Nanobody design against a FabA/FabZ dehydratase

An arginine on one of the target's surface loops was the landmark of this site, and both the framework and CDR2 of the starting nanobody rested against it. The same loop carried a glutamate and a proline, then ran into a sheet with exposed leucines, which CDR3 covered. The target was a beta-hydroxyacyl-(acyl-carrier-protein) dehydratase of the FabA/FabZ family, from Cytophagales. Every structure and binding outcome here was predicted from a modelled interface, and none was measured.

Target sequence: MLKDKLYTLNTLEKTEEGAYKALVLLDSSSPIFNGHFPGQPVLPGVCLLEMVKEILGQIRKKPCRLMSAAHMKFLKVVDPRAEPALLFEISLVESEAELKIVASSYLGDGSVNFKLKANFAC

Starting nanobody: EVQLVESGGGLVQAGDSLRLSCTASGRALSRLAMAWFRQAPGKEREFVSVIRLSDGRTDYADSVRGRFSISADSAKNTVYLQMNSLKPEDTAVYYCAVQALEYDEDRGRIVLRNHWGQGTQVTVSS

This is the structural model for those sequences.
């Protein structure tokens, strides 16, 4: 569980039926940011996926498990000191005991760093 | 439009101290973090320090850790960078940055946005 170790979930808002925004504040002091090069912290891509899973767990109020991923794109390397916040936009549709989700995360420079299209079981 | 105004730069000798200030103005839903970056001639802009405004957590580049201290006065929308034991290698234009949550009228949605000041020159002579 990365919540409160790697990031703080600052806000989680439902914006319309099946749509959510989550503001995440990164903890740049987390040892997870230590890379192979000193002084260049990098948010690992697997952590972005785990954040989405944990946010979905907050929405559903129970643990979620990744069932499949149609698309998972890591579009930009994140330095948590230069981009201390991420804004996640998550759309979800429940179908036959699975949760179909489309998620993106955004940096403050206007770019998208992560895109996910996946099914979860919660 | 968030605007940032830096001040406090100047010419000092190695070993001296200097304090930079940066004041944010303009509308935002929330200011999340304020930071200092610097750019020396012929080099890329590099991270110096950041403060997370929600809880005051700070971080520093290794090159300045133990010599520089960042702090914030939330009532004045101002961040400070106390620079002690200055070295010629610290010579650069110092830029203030803020990351804010804002309403984007063109997109009709809340977005995360970075803003930058114009910079203040710090010169450290031997």

Residues are numbered sequentially along each chain, not by an antibody scheme. Each variant carried one mutation in the nanobody and was compared with the working design, meaning the best design up to that point.

1. N114→D changed a CDR3 asparagine that hydrogen-bonded to the target's E83 and made a backbone-to-backbone hydrogen bond with target G108. As a variant of the starting design, it was predicted to be a much weaker binder. No reliable binding pose emerged, so its contacts could not be read. Aspartate has nearly the shape of asparagine, which suggested that the trouble was a negative charge placed near the target's E83 and D109.

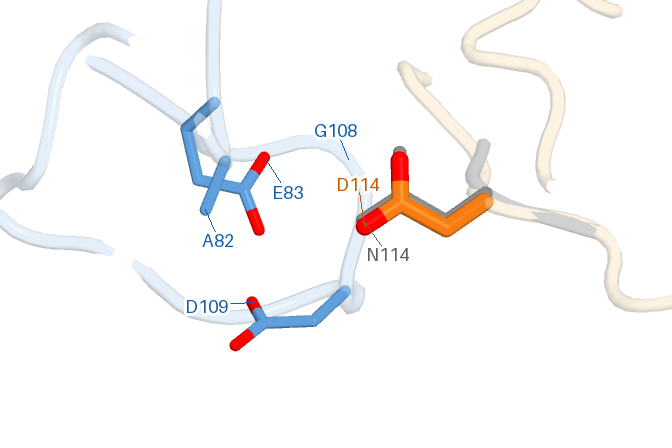
N114→D laid onto the earlier design's pose near target E83, G108 and D109, with the old side chain gray, the new one orange and target residues blue. Only one of the repeated predictions is pictured each time, with dashes for its possible hydrogen bonds; the text goes by what most predictions agree on, which may be fewer bonds.

2. N114→E put a longer acid in place of the same asparagine, beside target E83 and G108. Relative to the working design, it probably bound far worse, according to the prediction. Again the complex could not be modelled with confidence. The extra methylene apparently offered no escape from repulsion by the neighbouring acids.

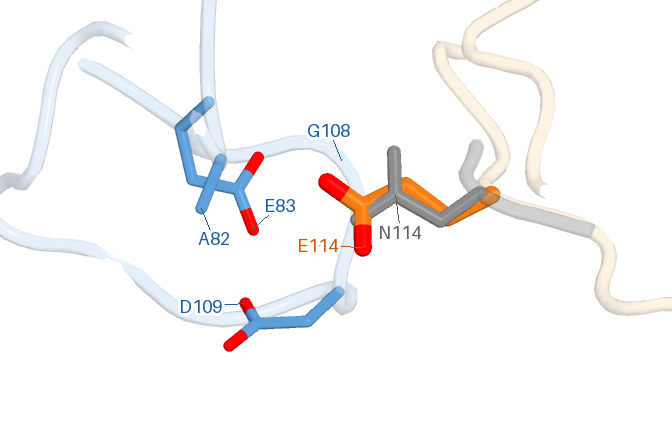
N114→E laid onto the earlier design's pose, with target A82, E83, G108 and D109.

3. R109→S removed a CDR3 arginine that formed a salt bridge with target E89. On this prediction, the mutation made binding stronger. The serine lay against the target's K21 and hydrogen-bonded to it, and the binder's I110 also settled against that lysine. Binder L32 gained contact with target L25, while binder L112 lost L107. A small, neutral hydroxyl plausibly suited the surroundings of K21 better than a long cation did, even at the cost of a salt bridge. The variant became the working design.

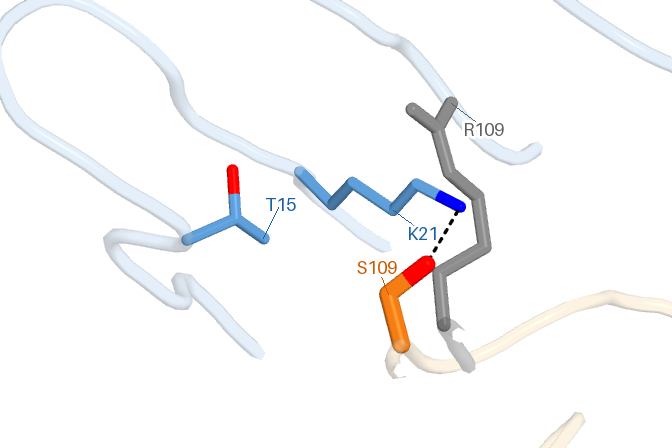
R109→S with target T15 and K21, the old binder laid onto the new pose.

4. Q99→F replaced a CDR3 glutamine that hydrogen-bonded to target E83 and to the backbone of A85, and lay against P84 and A85. The variant was modelled as a weaker binder than the working design. The phenylalanine touched target A82 and P84, but its ring could form neither hydrogen bond. The nonpolar contact apparently did not repay that loss, and the glutamine stayed.

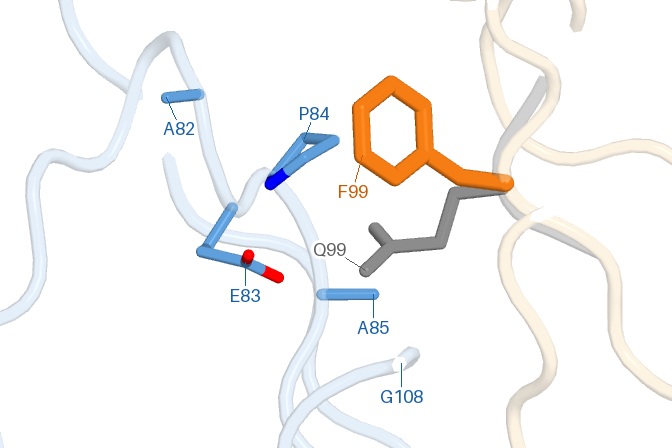
Q99→F with target A82, E83, P84, A85 and G108.

5. N114→R brought a positive charge to the position where asparagine bonded to target E83 and G108. Relative to the working design, the modelled variant probably bound better. The arginine formed a salt bridge with E83, hydrogen-bonded to the backbone of target A82 and kept the backbone bond with G108. The binder's Q99 gave up its bonds to E83 and A85, and binder F47 gained contact with A82. Charge complementarity was the likely reason, consistent with the results for both acids. The mutation was carried forward alongside S109.

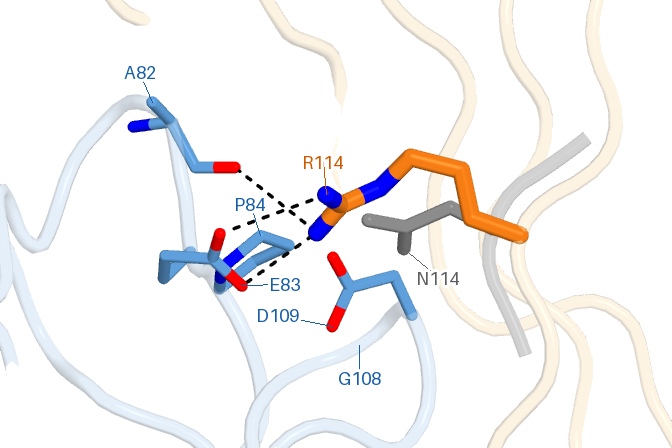
N114→R with target A82, E83, P84, G108 and D109.

6. L112→Y enlarged a CDR3 leucine that sat among the target's L23, A85, L86, L87 and G108. The prediction was that binding would become much weaker. The tyrosine kept most of those neighbours, trading L86 for L107, but the binder's Q99 lost its hold on G108, and binder I110 left L87 and met E13. The bulky, polar-tipped ring probably fitted this hydrophobic patch poorly and displaced the surrounding loop.

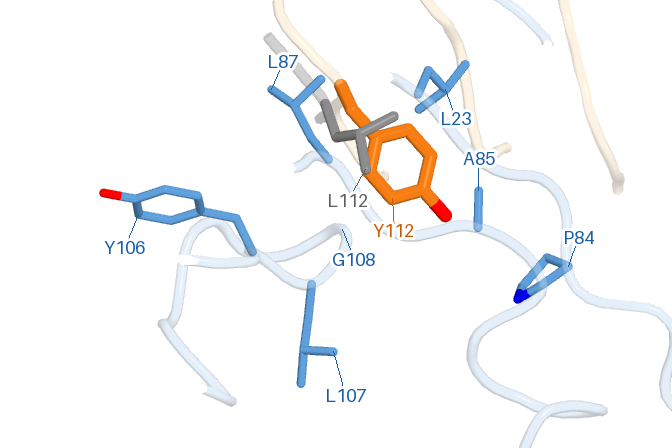
L112→Y with target L23, A85, L87, L107 and G108.

7. V50→W put a large ring at a CDR2 position where valine only grazed target R81. As a variant of the working design, it was a far weaker binder in the model. The tryptophan lay against R81 and P84 and hydrogen-bonded to the R81 backbone, while binder D59 gained a salt bridge to that arginine. Elsewhere, the binder's Y60, L101 and S109 lost contacts with target R81, L23 and K21, respectively. The local gains seemed to come at the price of shifting the nanobody's wider fit.

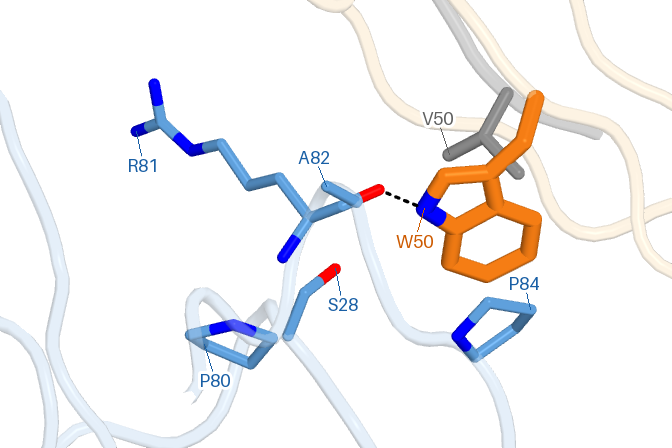
V50→W with target S28, R81, A82 and P84.

8. R114→E reversed the charge of the arginine that paired with target E83 and bonded to the backbones of A82 and G108. Against the working design, it was expected to bind far worse. The modelling gave no trustworthy pose. As with the earlier acids here, repulsion was the likely cause, now compounded by the loss of a salt bridge.

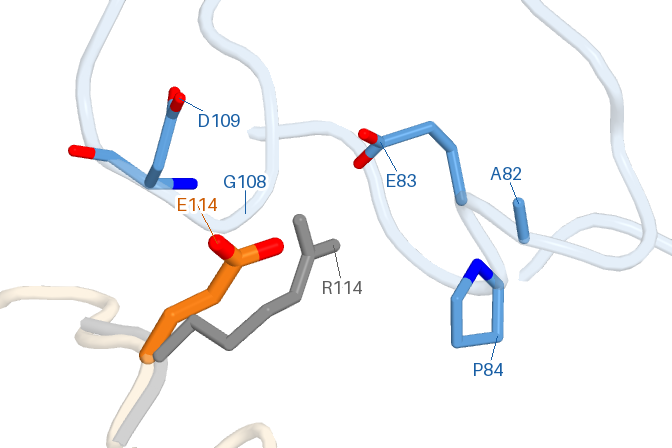
R114→E laid onto the earlier design's pose, with target A82, E83, G108 and D109.

9. Q99→F was tried again, now with R114 present and the glutamine touching target G108 and hydrogen-bonding to its backbone. On this prediction, the mutation strengthened binding. The ring lay against target P84 and G108. The binder's L32 and V50 gained contact with L25 and P84, respectively, and the backbone of binder I110 bonded to target E13. This variant differed from variant 4 only at position 114, so that residue accounted for the reversal. With arginine already pairing with E83, the glutamine's polar role had probably become dispensable. F99 joined S109 and R114 in the working design.

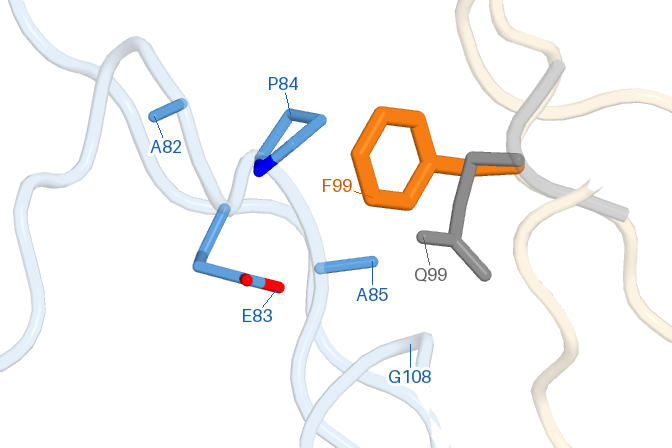
Q99→F with target E83, P84, A85 and G108.

10. R113→N shortened and neutralised a CDR3 arginine that made only glancing contact with target G108. The variant was predicted to be about as effective a binder as the working design. The asparagine brushed G108 just as lightly, suggesting that this side chain contributed little to the interface. The mutation was not kept.

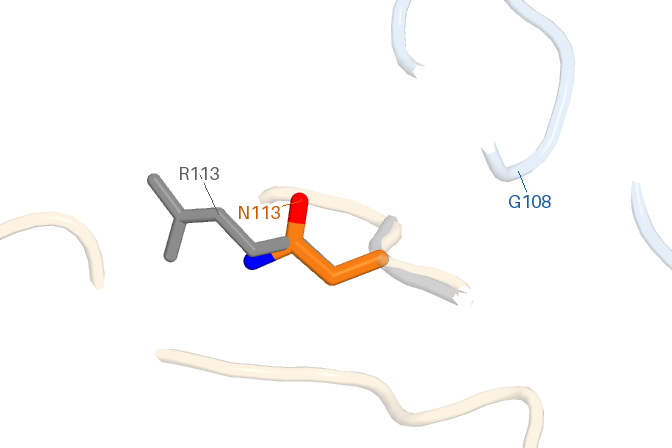
R113→N beside target G108.

11. R113→K kept the positive charge at that same marginal contact with target G108. Relative to the working design, it probably bound about the same, by the model's estimate. Lysine also did no more than skim G108. Taken with the asparagine result, this implied that neither the charge nor the guanidinium group mattered much here, and R113 remained.

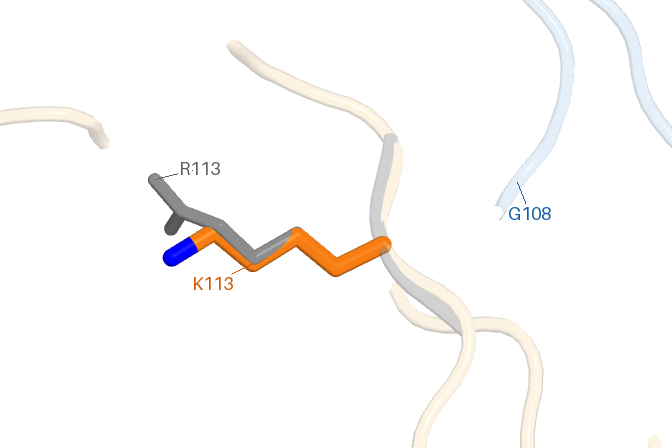
R113→K beside target G108.

12. R52→L replaced a CDR2 arginine that rested on target L25. The computed binding was essentially no different. The leucine made only faint contact with target L26 and P84, while the binder's R57 came to lie against D27. These small gains and losses may have cancelled, and the working design kept R52.

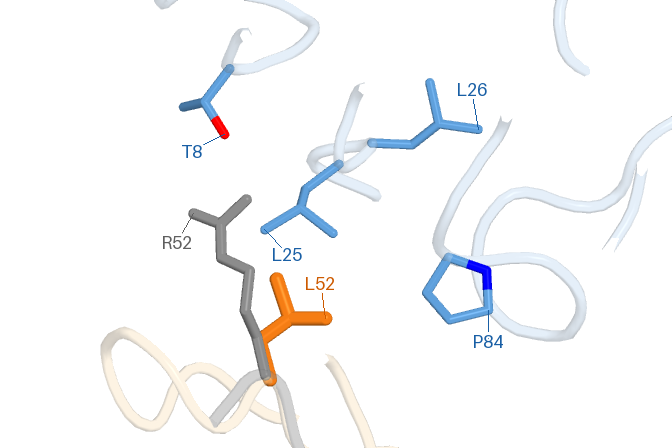
R52→L with target T8, L25, L26 and P84.

13. R114→Y substituted an aromatic residue for the arginine, which at this stage paired with target E83, bonded to the G108 backbone and lay against G108 and D109. The variant was predicted to be a much weaker binder. Tyrosine still hydrogen-bonded to E83, but both the salt bridge and the backbone bond were gone. The binder's F99 and V50 also lost contact with G108 and P84, respectively. A neutral hydrogen bond was apparently a poor substitute for the ion pair.

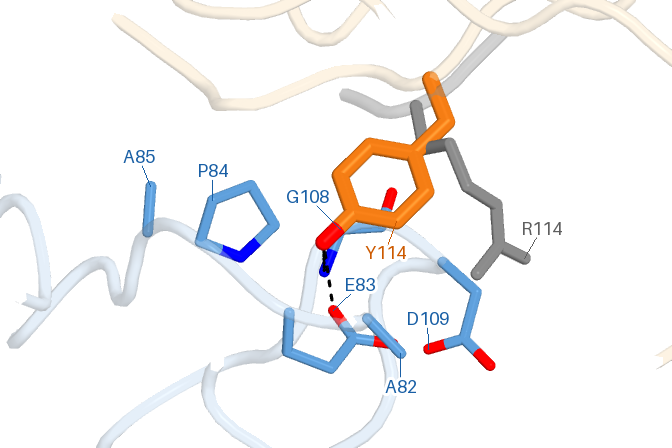
R114→Y with target A82, E83, P84, G108 and D109.

14. R114→H offered a smaller, mostly uncharged ring in place of the arginine contacting target E83, G108 and D109. Compared with the working design, it was expected to bind far worse. Histidine kept the backbone bond to G108 but did not engage E83, and the same binder F99 and V50 contacts disappeared. The backbone bond alone thus seemed insufficient, pointing again to the arginine's reach and charge.

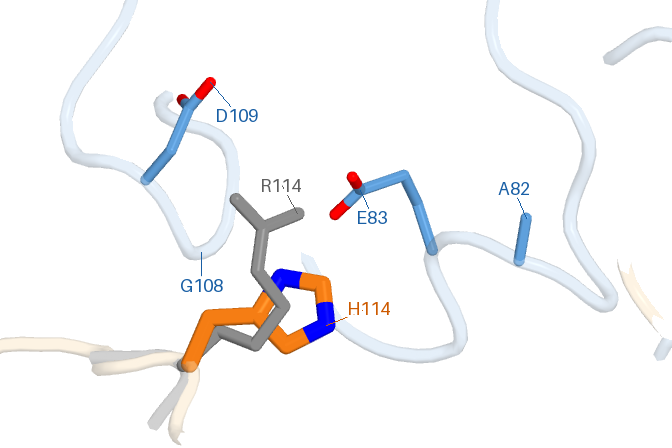
R114→H with target A82, E83, G108 and D109.

15. L112→D introduced an acid where the leucine touched target L23, A85, L86 and G108. On this prediction, binding became much weaker. No dependable pose was found, so the explanation rested on chemistry alone. A carboxylate would lose the hydrophobic contact and be costly to strip of water among these nonpolar residues.

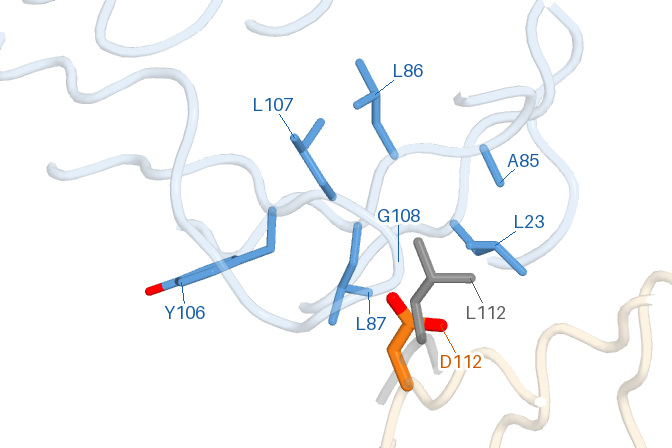
L112→D laid onto the earlier design's pose, with target L23, A85, L86, L87 and G108.

16. L101→I moved the branch point of a CDR3 side chain that lay against target L23. The variant was modelled as roughly the equal of the working design in binding. Isoleucine kept the L23 contact, although the binder's R114 no longer touched D109. Either aliphatic shape seemed to serve, and L101 was retained.

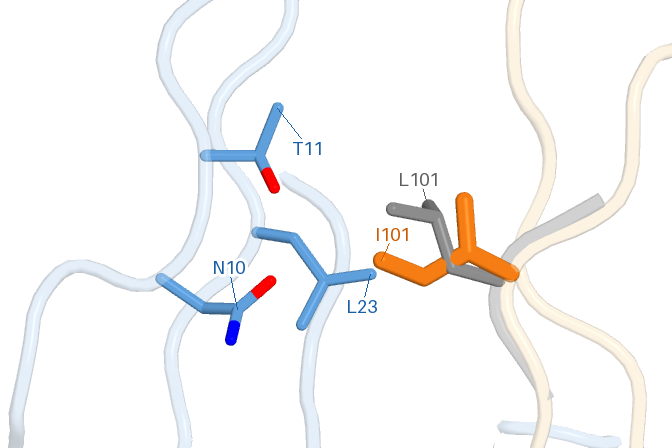
L101→I with target N10, T11 and L23.

17. L112→V shortened the leucine in contact with target L23, A85, L86 and G108. Relative to the working design, the modelled variant probably bound worse, though the drop was smaller than for tyrosine or aspartate. Valine only just reached the patch. The binder's I110 lost its contacts with target L87 and its backbone bond to E13, and binder V50 lost P84. Valine likely had suitable chemistry but too little length, so leucine stayed.

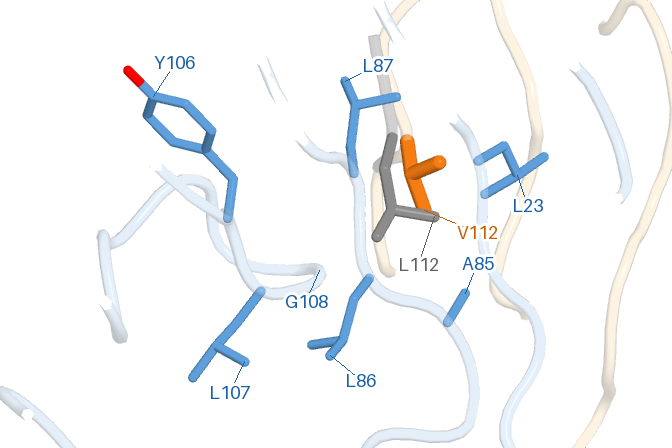
L112→V with target L23, A85, L86, L87, L107 and G108.

The best design overall was variant 9, combining R109→S, N114→R and Q99→F. Its interface was modelled confidently, and it was predicted to bind far better than the starting nanobody.

Final nanobody: EVQLVESGGGLVQAGDSLRLSCTASGRALSRLAMAWFRQAPGKEREFVSVIRLSDGRTDYADSVRGRFSISADSAKNTVYLQMNSLKPEDTAVYYCAVFALEYDEDRGSIVLRRHWGQGTQVTVSS

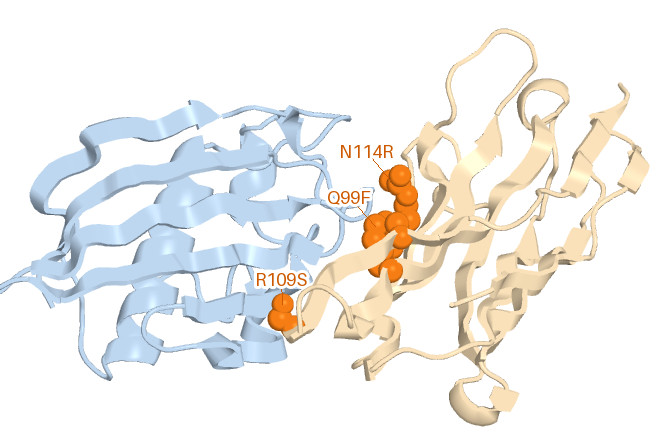
The whole final complex, with the target pale blue, the binder pale orange and the side chains that differ from the start shown as orange spheres.

For this target, the predictions favored a CDR3 that matched both the acidic loops and the hydrophobic patch beside them. Binder position 114 was best served by arginine, pairing with target E83 while its backbone bonded to G108. Position 112 called for leucine, which fitted against target L23, A85 and L86 better than the larger, smaller or charged alternatives. Phenylalanine at 99 was favored against target P84 and G108, but only once R114 was present. At 109, a small polar serine was preferred to arginine beside target K21.

Binder positions 52, 101 and 113 tolerated the substitutions tried, without predicted gain. The binder's F37, F47, R57, D59 and I110 also contacted the target but were never varied, so their importance remained untested. The predictions argued against acids at 112 or 114, tyrosine or histidine in place of R114, and bulky rings at 50 or 112, where new local contacts came with losses elsewhere in the interface.